# Fitting a nanobody to MLP-like protein 328

The target is MLP-like protein 328 (MLP328) from Arabidopsis thaliana: MATSGTYVTEVPLKGSAEKHYKRWRSENHLFPDAIGHHIQGVTIHDGEWDSHGAIKIWNYTCDGKPEVFKERREIDDENMAVTFRGLEGHVMEQLKVYDVIFQFIQKSPDDIICKITMIWEKQNDDMPEPSNYMKFVKSLAADMDDHVLKA

The starting binder is a 123-residue nanobody: AVQLQASGGGFVQPGGSLRLSCAASGFTFSDYAMGWFRQAPGKEREFVSAISWSGDSTYYADSVKGRFTISRDNSKNTVYLQMNSLRAEDTATYYCAADEFITYSTPKEYDYWGQGTQVTVSS

Backbone model:
Amino acid sequence: MATSGTYVTEVPLKGSAEKHYKRWRSENHLFPDAIGHHIQGVTIHDGEWDSHGAIKIWNYTCDGKPEVFKERREIDDENMAVTFRGLEGHVMEQLKVYDVIFQFIQKSPDDIICKITMIWEKQNDDMPEPSNYMKFVKSLAADMDDHVLKA
Amino acid sequence: AVQLQASGGGFVQPGGSLRLSCAASGFTFSDYAMGWFRQAPGKEREFVSAISWSGDSTYYADSVKGRFTISRDNSKNTVYLQMNSLRAEDTATYYCAADEFITYSTPKEYDYWGQGTQVTVSS
Repeated sequence: MATSGTYVTEVPLKGSAEKHYKRWRSENHLFPDAIGHHIQGVTIHDGEWDSHGAIKIWNYTCDGKPEVFKERREIDDENMAVTFRGLEGHVMEQLKVYDVIFQFIQKSPDDIICKITMIWEKQNDDMPEPSNYMKFVKSLAADMDDHVLKA
Repeated sequence: AVQLQASGGGFVQPGGSLRLSCAASGFTFSDYAMGWFRQAPGKEREFVSAISWSGDSTYYADSVKGRFTISRDNSKNTVYLQMNSLRAEDTATYYCAADEFITYSTPKEYDYWGQGTQVTVSS
């Protein structure tokens, strides 16, 4: 039987939730320059950089291995949340469901959390749980913090 | 050595309340998510509730939502489960657990587990 699950974690960040949200929602073209050791490229496959329903392709390095990921995003401006729904890529060889939600929540004038929710289902029972991908996306949020302009 | 010591169980009538505590040692408590699980005789261990390391996010199984409240005190290295409106179906051994992430889909994904405390709700 295939196994599925949900992971949740929180990443403390500094500054403005709106600026962090804008980076993840609309400005993925800035990722290679900011955190290039993780993300080597992002390209638009369909739509615009800021479009709900856009499809983007990510070239990244996870655990020292270059990988490719194609996702359709869903934008929720009311909650400052963006969902990346997995379509294709190396991760989809292990998982038949892989959805990652990034939500930015202002806690005080200079303190934010990024709540990361990962919804997943294995391709089969022999596949590992995707905890390495959860650690990876956590590190993306943490390392992007220094590259989002602060007041 | 890592220890998670659950306490506060006991016998209670339906509709009653209990407060469970889980004292932690041997790791940096404030870096970990905490969870409560339960196991009734002849059943598999099931998720009850979880709380993020900061305490800002809480999660509940549908069967306990609105009746149970999870909380934590990082200065005392302790997680709590306030159980109100108890029912016979809540009778189980309750375990606390610790992990880097909240996981509430597959059992036994937490790094550390306590010994448990018995809750018995008798009509």

The site centers on a target strand running from Ser4 to Glu10, flanked by neighboring strands and a helix bearing Ser131, Met134, Lys135 and Lys138. The nanobody's CDR3 loop lies along the strand, while CDR2 gathers around target Glu10. Numbering is sequential along each chain, and every replacement is in the binder.

All structures and binding changes here are computational predictions, not observations. Each design is compared with the best so far, called the parent sequence.

## Around the helix and Glu10

Is Ser57 to Asp with Phe101 to Tyr a gain or a loss? A large predicted loss. In the parent sequence, Ser57 hydrogen-bonds to target Glu10, and Phe101 nestles between target Thr9 and the helix. The variant cannot be placed reliably. An acid facing Glu10 or a buried hydroxyl could be responsible.

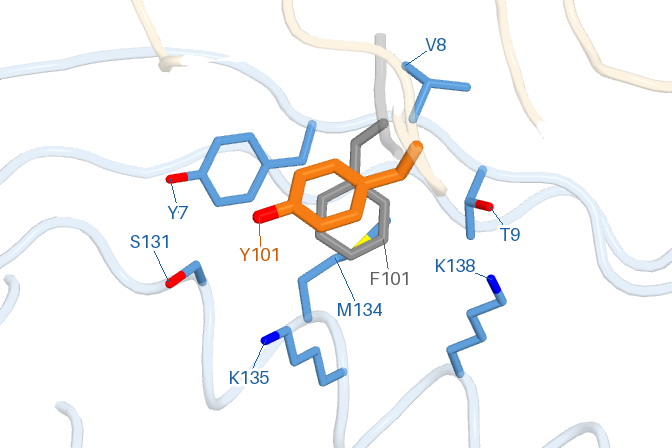
Phe101 to Tyr, with the old side chain gray, the new one orange, and target residues including Thr9 and Met134 blue. Here and below, any dashes link polar atoms that lie close in one sampled model; some don't hold up in repeat predictions, and the text doesn't count them.

Does Trp53 to Tyr with Phe101 to Trp make a better, worse or equivalent binder? About equivalent in the prediction, so neither is kept. Trp101 reaches target Tyr7, while Tyr53 loses a hydrogen bond to the target's Glu10 backbone. The effects may cancel.

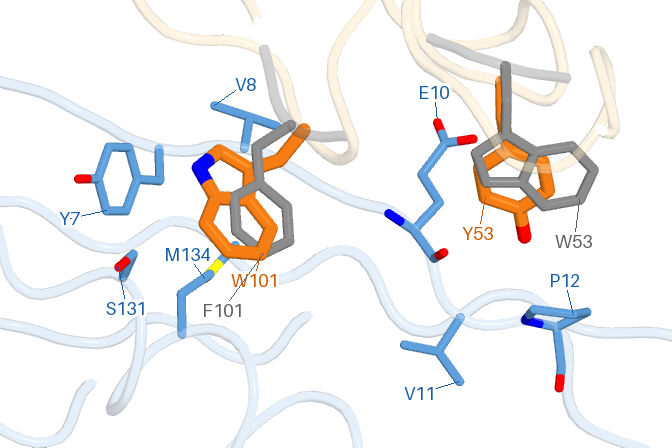
Phe101 to Trp and Trp53 to Tyr, with target Tyr7, Glu10, Pro12 and Met134.

Is Phe101 to Trp with Ile102 to Val an upgrade? Yes, a computed upgrade, and both enter the parent sequence. Trp101 keeps the phenylalanine's contacts and adds target Tyr7 and Lys138, suggesting that the larger ring fills this space better. Val102 retains the backbone hydrogen bond to target Val8 and also rests against that residue. Either replacement could contribute.

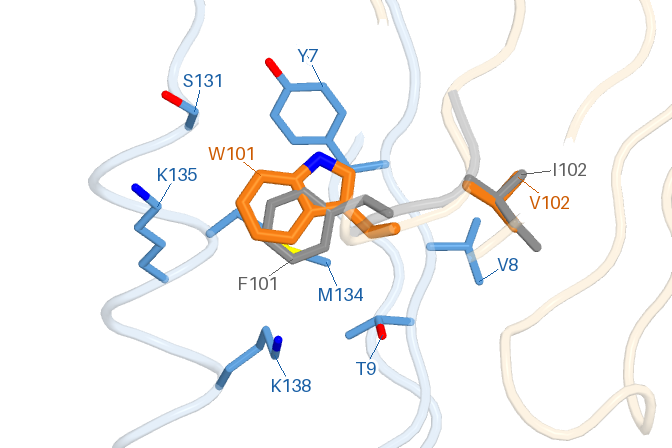
Phe101 to Trp and Ile102 to Val, with target Tyr7, Val8, Met134 and Lys138.

## Along the strand at Val8

Is Asp99 to Glu with Val102 to Ile affinity-enhancing, affinity-reducing or neutral? Affinity-reducing, as modelled. Neither acid at 99 holds a lasting target contact, and Ile102 meets target Val8 as valine does. The contacts do not explain the loss.

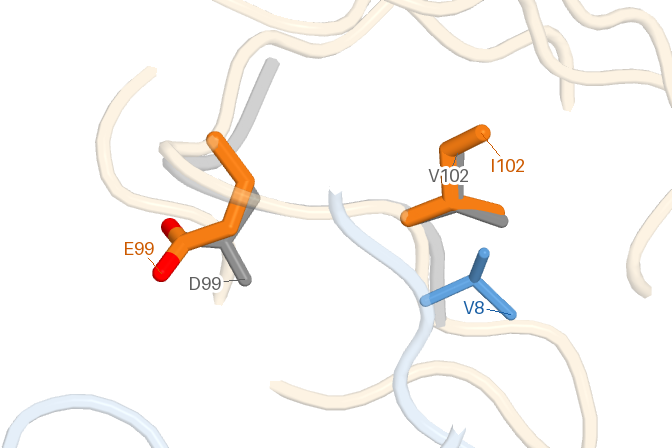
Val102 to Ile and Asp99 to Glu, with target Val8.

Does Val102 to Ile with Glu109 to Asp improve the fit? No, predicted binding worsens. Ile102 keeps its backbone bond to target Val8 but loses the close packing, which may matter. Position 109 has no stable target partner before or after.

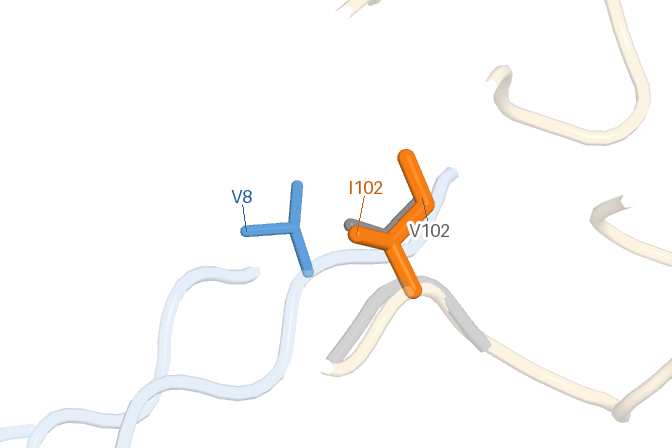
Val102 to Ile beside target Val8.

Would you call Val102 to Ile with Lys108 to Arg a gain or a loss? The prediction is a loss. The contacts with target Val8 persist, and Arg108 reaches target Tyr7 and Glu129, where lysine has no steady hold. Added contact need not help, and the cause here is unclear.

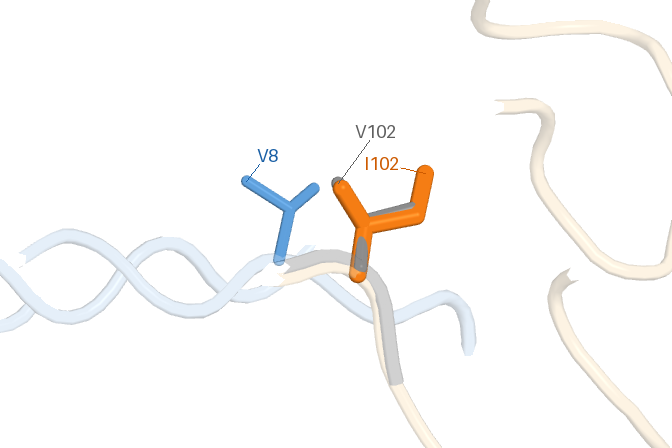
Position 102 changing from Val to Ile, with target Val8.

How does Val102 to Ile with Tyr104 to Trp compare? It is expected to bind worse. Ile102 loses packing against target Val8. Trp104 still touches target Thr6 but gives up their backbone hydrogen bond, although binder Thr103 gains a bond to that backbone. The bulkier pair may disturb the alignment along the strand.

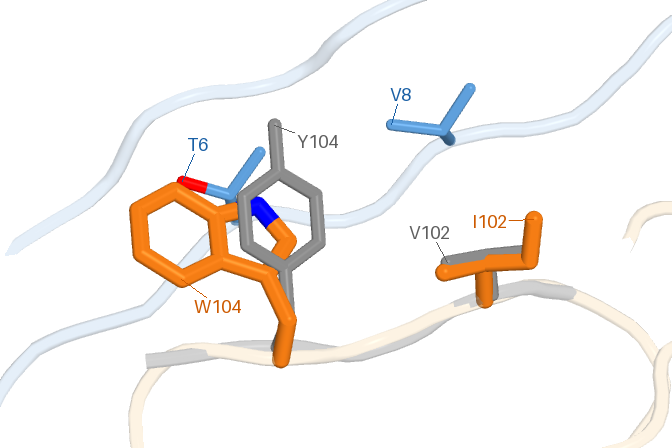
Val102 to Ile and Tyr104 to Trp, with target Thr6 and Val8.

Is Trp101 to Tyr with Val102 to Phe an upgrade? No, a steep predicted downgrade, with no dependable binding geometry. Tyrosine may fail to reproduce tryptophan's reach from target Tyr7 to Lys138, or phenylalanine may crowd target Val8.

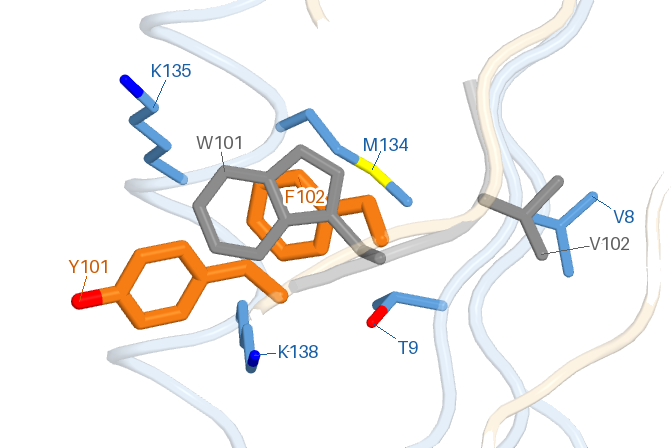
Trp101 to Tyr and Val102 to Phe, with the old binder overlaid on the new pose near target Val8, Thr9 and Met134.

## Across both loops, from Glu10 to Tyr7

Does Trp53 to Gln enhance affinity, reduce it or leave it alone? It enhances predicted affinity and joins the parent sequence. Gln53 gives up the ring's packing against target Glu10 and Pro12, keeps the bond to the Glu10 backbone, and adds a hydrogen bond to target Thr9. Nearby, binder Ser57 switches from target Glu10 to Lys115. A slimmer polar side chain seems to suit this polar patch.

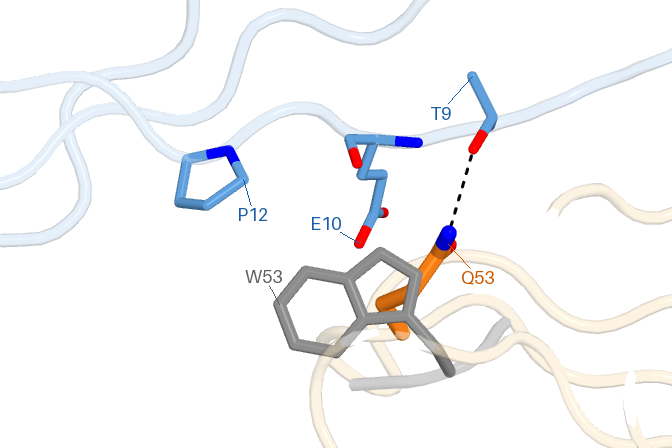
Trp53 to Gln, with target Thr9, Glu10 and Pro12.

Do Gln53 to Trp, Val102 to Ile and Thr106 to Ile improve complementarity? No, modelled binding worsens sharply. Trp53 forfeits the bond to target Thr9, and Ile106 trades contact with target Ala2 for glancing encounters around Ser4. These changes may outweigh the packing Ile102 gains against target Val8.

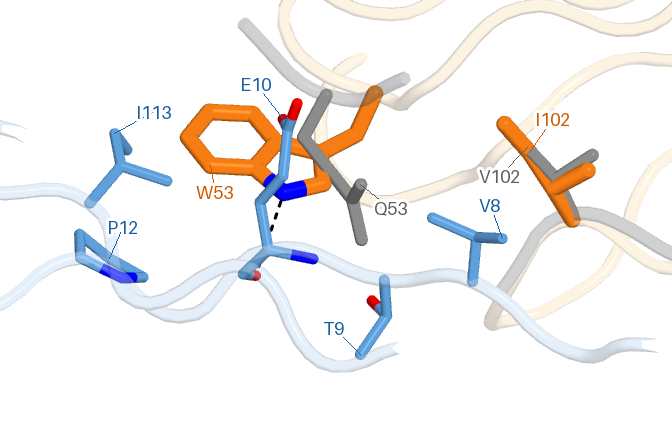
Gln53 to Trp and Val102 to Ile, with target Val8, Thr9, Glu10 and Pro12.

Are Gln53 to Trp, Glu100 to Asp and Val102 to Ile a gain or a loss? A large computed loss. Glu100 forms a salt bridge with target Lys138 and bonds through its backbone to target Thr9. Aspartate, one carbon shorter, only grazes both, so reach may matter. The Gln53 bond to Thr9 also goes, while position 102 keeps its backbone bond.

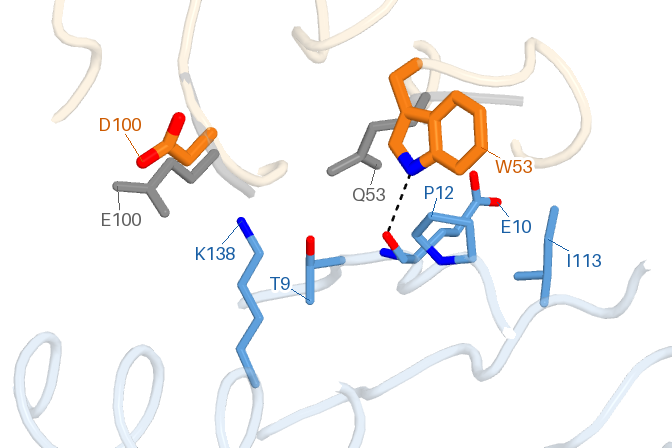
Gln53 to Trp and Glu100 to Asp, with target Thr9, Glu10 and Lys138.

Do Gln53 to Trp, Tyr59 to Trp and Val102 to Ile make a better binder? A far worse one, by prediction. In the parent sequence, Tyr59 leans on target Val8, where a larger ring might not fit. With no trustworthy placement of the variant, that remains a guess.

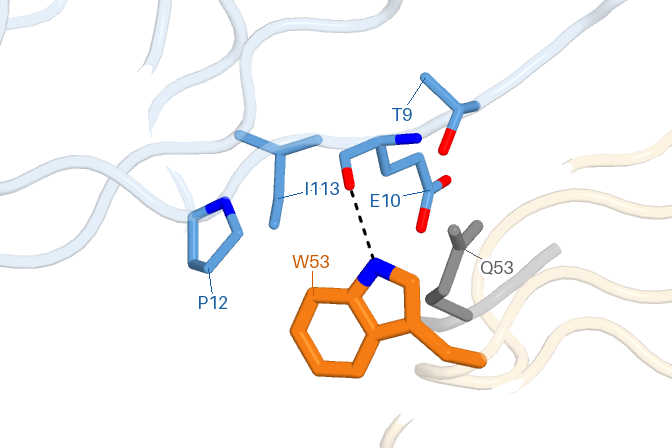
Gln53 to Trp, with target Thr9, Glu10, Pro12 and Ile113.

Is combining Gln53 to Trp, Val102 to Ile and Thr103 to Leu an upgrade? Probably a downgrade, the model suggests. Position 103 leaves target Tyr7 and takes over the backbone bond to Val8, while Ile102 moves to target Met134. The loop appears to slip by one residue, and Trp53 again lacks the bond to target Thr9.

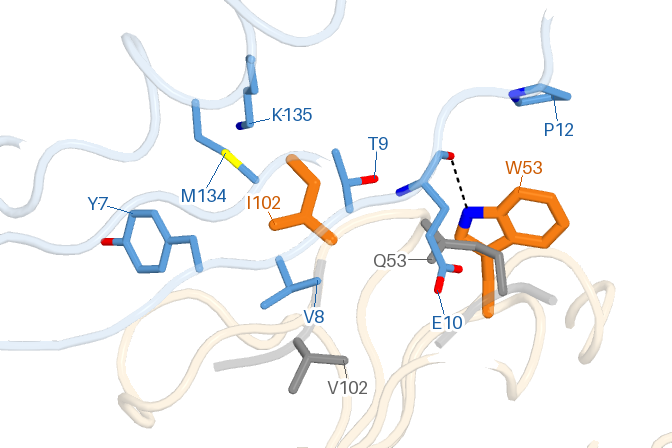
Gln53 to Trp and Val102 to Ile, with target Val8, Glu10 and Met134.

How would you classify Val102 to Ile with Thr103 to Arg? Affinity-enhancing in the model, and both carry forward. Arg103 preserves contact with target Tyr7 while reaching a hydrogen bond with target Ser131, plausibly thanks to its length. Ile102 adds packing against target Val8, so isoleucine can belong in an improved design despite the earlier losses.

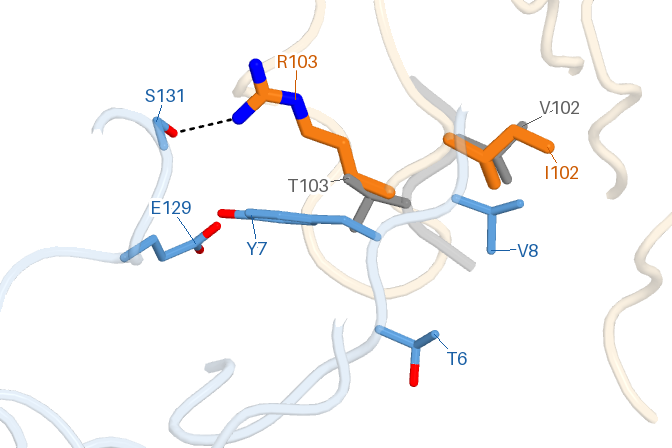
Val102 to Ile and Thr103 to Arg, with target Tyr7, Val8, Glu129 and Ser131.

## The flanks at Lys115 and Thr6

Does Ser57 to Glu improve complementarity? No, predicted binding worsens slightly. A salt bridge replaces the hydrogen bond to target Lys115, but binder Ile102 loses packing against target Val8. Bringing another acid near target Glu10 may also offset the attraction.

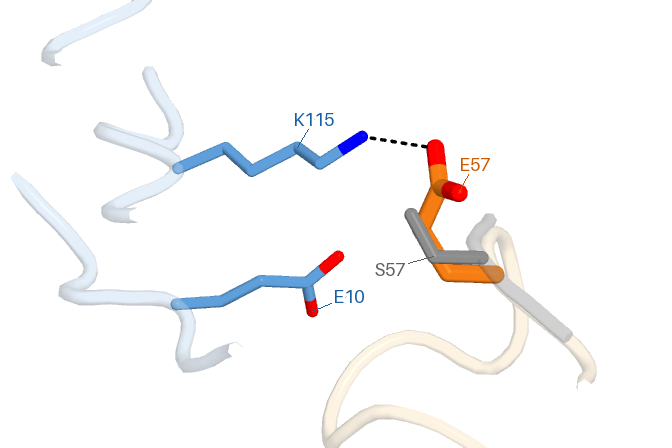
Ser57 to Glu, with target Glu10 and Lys115.

Do Gln53 to Trp, Arg103 to Thr and Lys108 to Tyr add up to a gain or a loss? A modelled loss. The reversions remove hydrogen bonds to target Thr9 and Ser131, a likely cost, and Tyr108 finds no lasting partner in return.

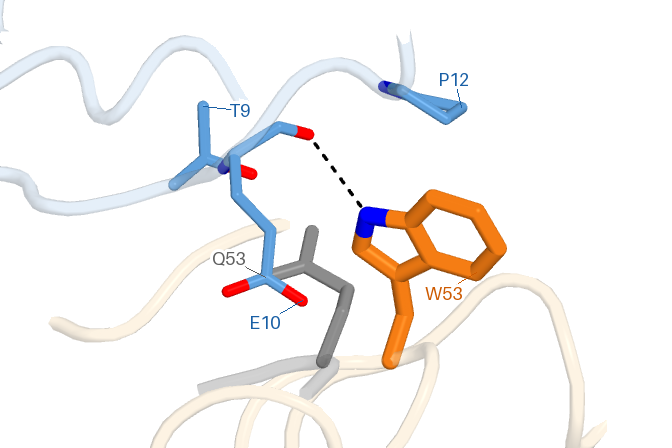
Gln53 to Trp beside target Thr9, Glu10 and Pro12.

Is the binder better, worse or equivalent with Tyr104 to Phe and Lys108 to Asp? Better, as predicted, and both are kept. Phe104 loses a hydrogen bond to target Thr6 but lies against both Thr6 and Val8. Binder Arg103 exchanges its bond to target Ser131 for a salt bridge with Glu129, and binder Tyr59 bonds to target Lys115. Asp108, like the lysine, makes no steady target contact, so any contribution is presumably indirect.

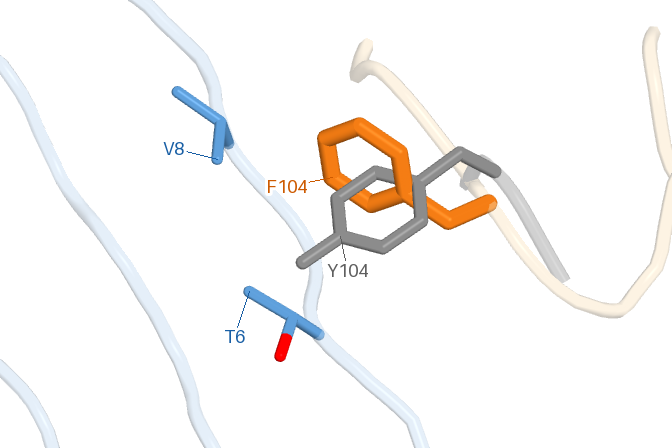
Tyr104 to Phe, with target Thr6 and Val8.

## The interface as a whole

That design is the best overall, predicted to bind far better than the start: AVQLQASGGGFVQPGGSLRLSCAASGFTFSDYAMGWFRQAPGKEREFVSAISQSGDSTYYADSVKGRFTISRDNSKNTVYLQMNSLRAEDTATYYCAADEWIRFSTPDEYDYWGQGTQVTVSS

It carries Gln53, Trp101, Arg103, Phe104 and Asp108, with position 102 back at its original isoleucine.

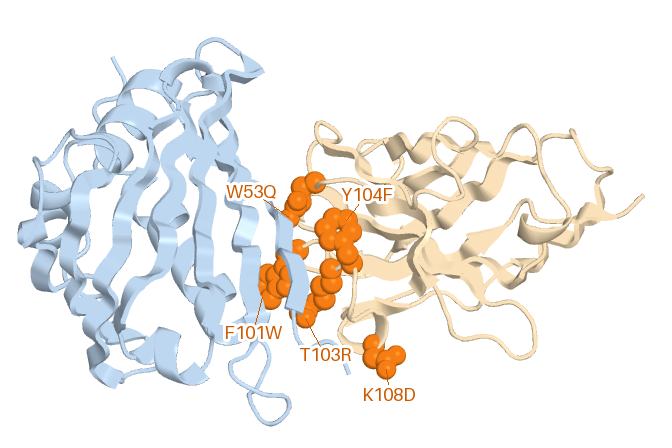
The final complex, with the target pale blue, the binder pale orange, and side chains that differ from the start as orange spheres.

The predictions favor a CDR3 that follows the target strand, with valine or isoleucine at 102 holding the backbone bond to target Val8. Around it, they favor a broad tryptophan at 101 between strand and helix, a glutamate at 100 long enough to reach target Lys138, arginine at 103 near target Tyr7 and Glu129, and phenylalanine at 104 over target Thr6 and Val8. These preferences come from combined replacements, so individual credit is uncertain.

In CDR2, they favor modest polar side chains around target Thr9, Glu10 and Lys115, most clearly glutamine over tryptophan at 53 and, slightly, serine over glutamate at 57. Designs with an acid at 57, a shorter acid at 100, tyrosine at 101, leucine at 103, isoleucine at 106, or bulkier aromatic residues at 59, 102 or 104 all fare worse in the predictions, making these the choices to avoid first.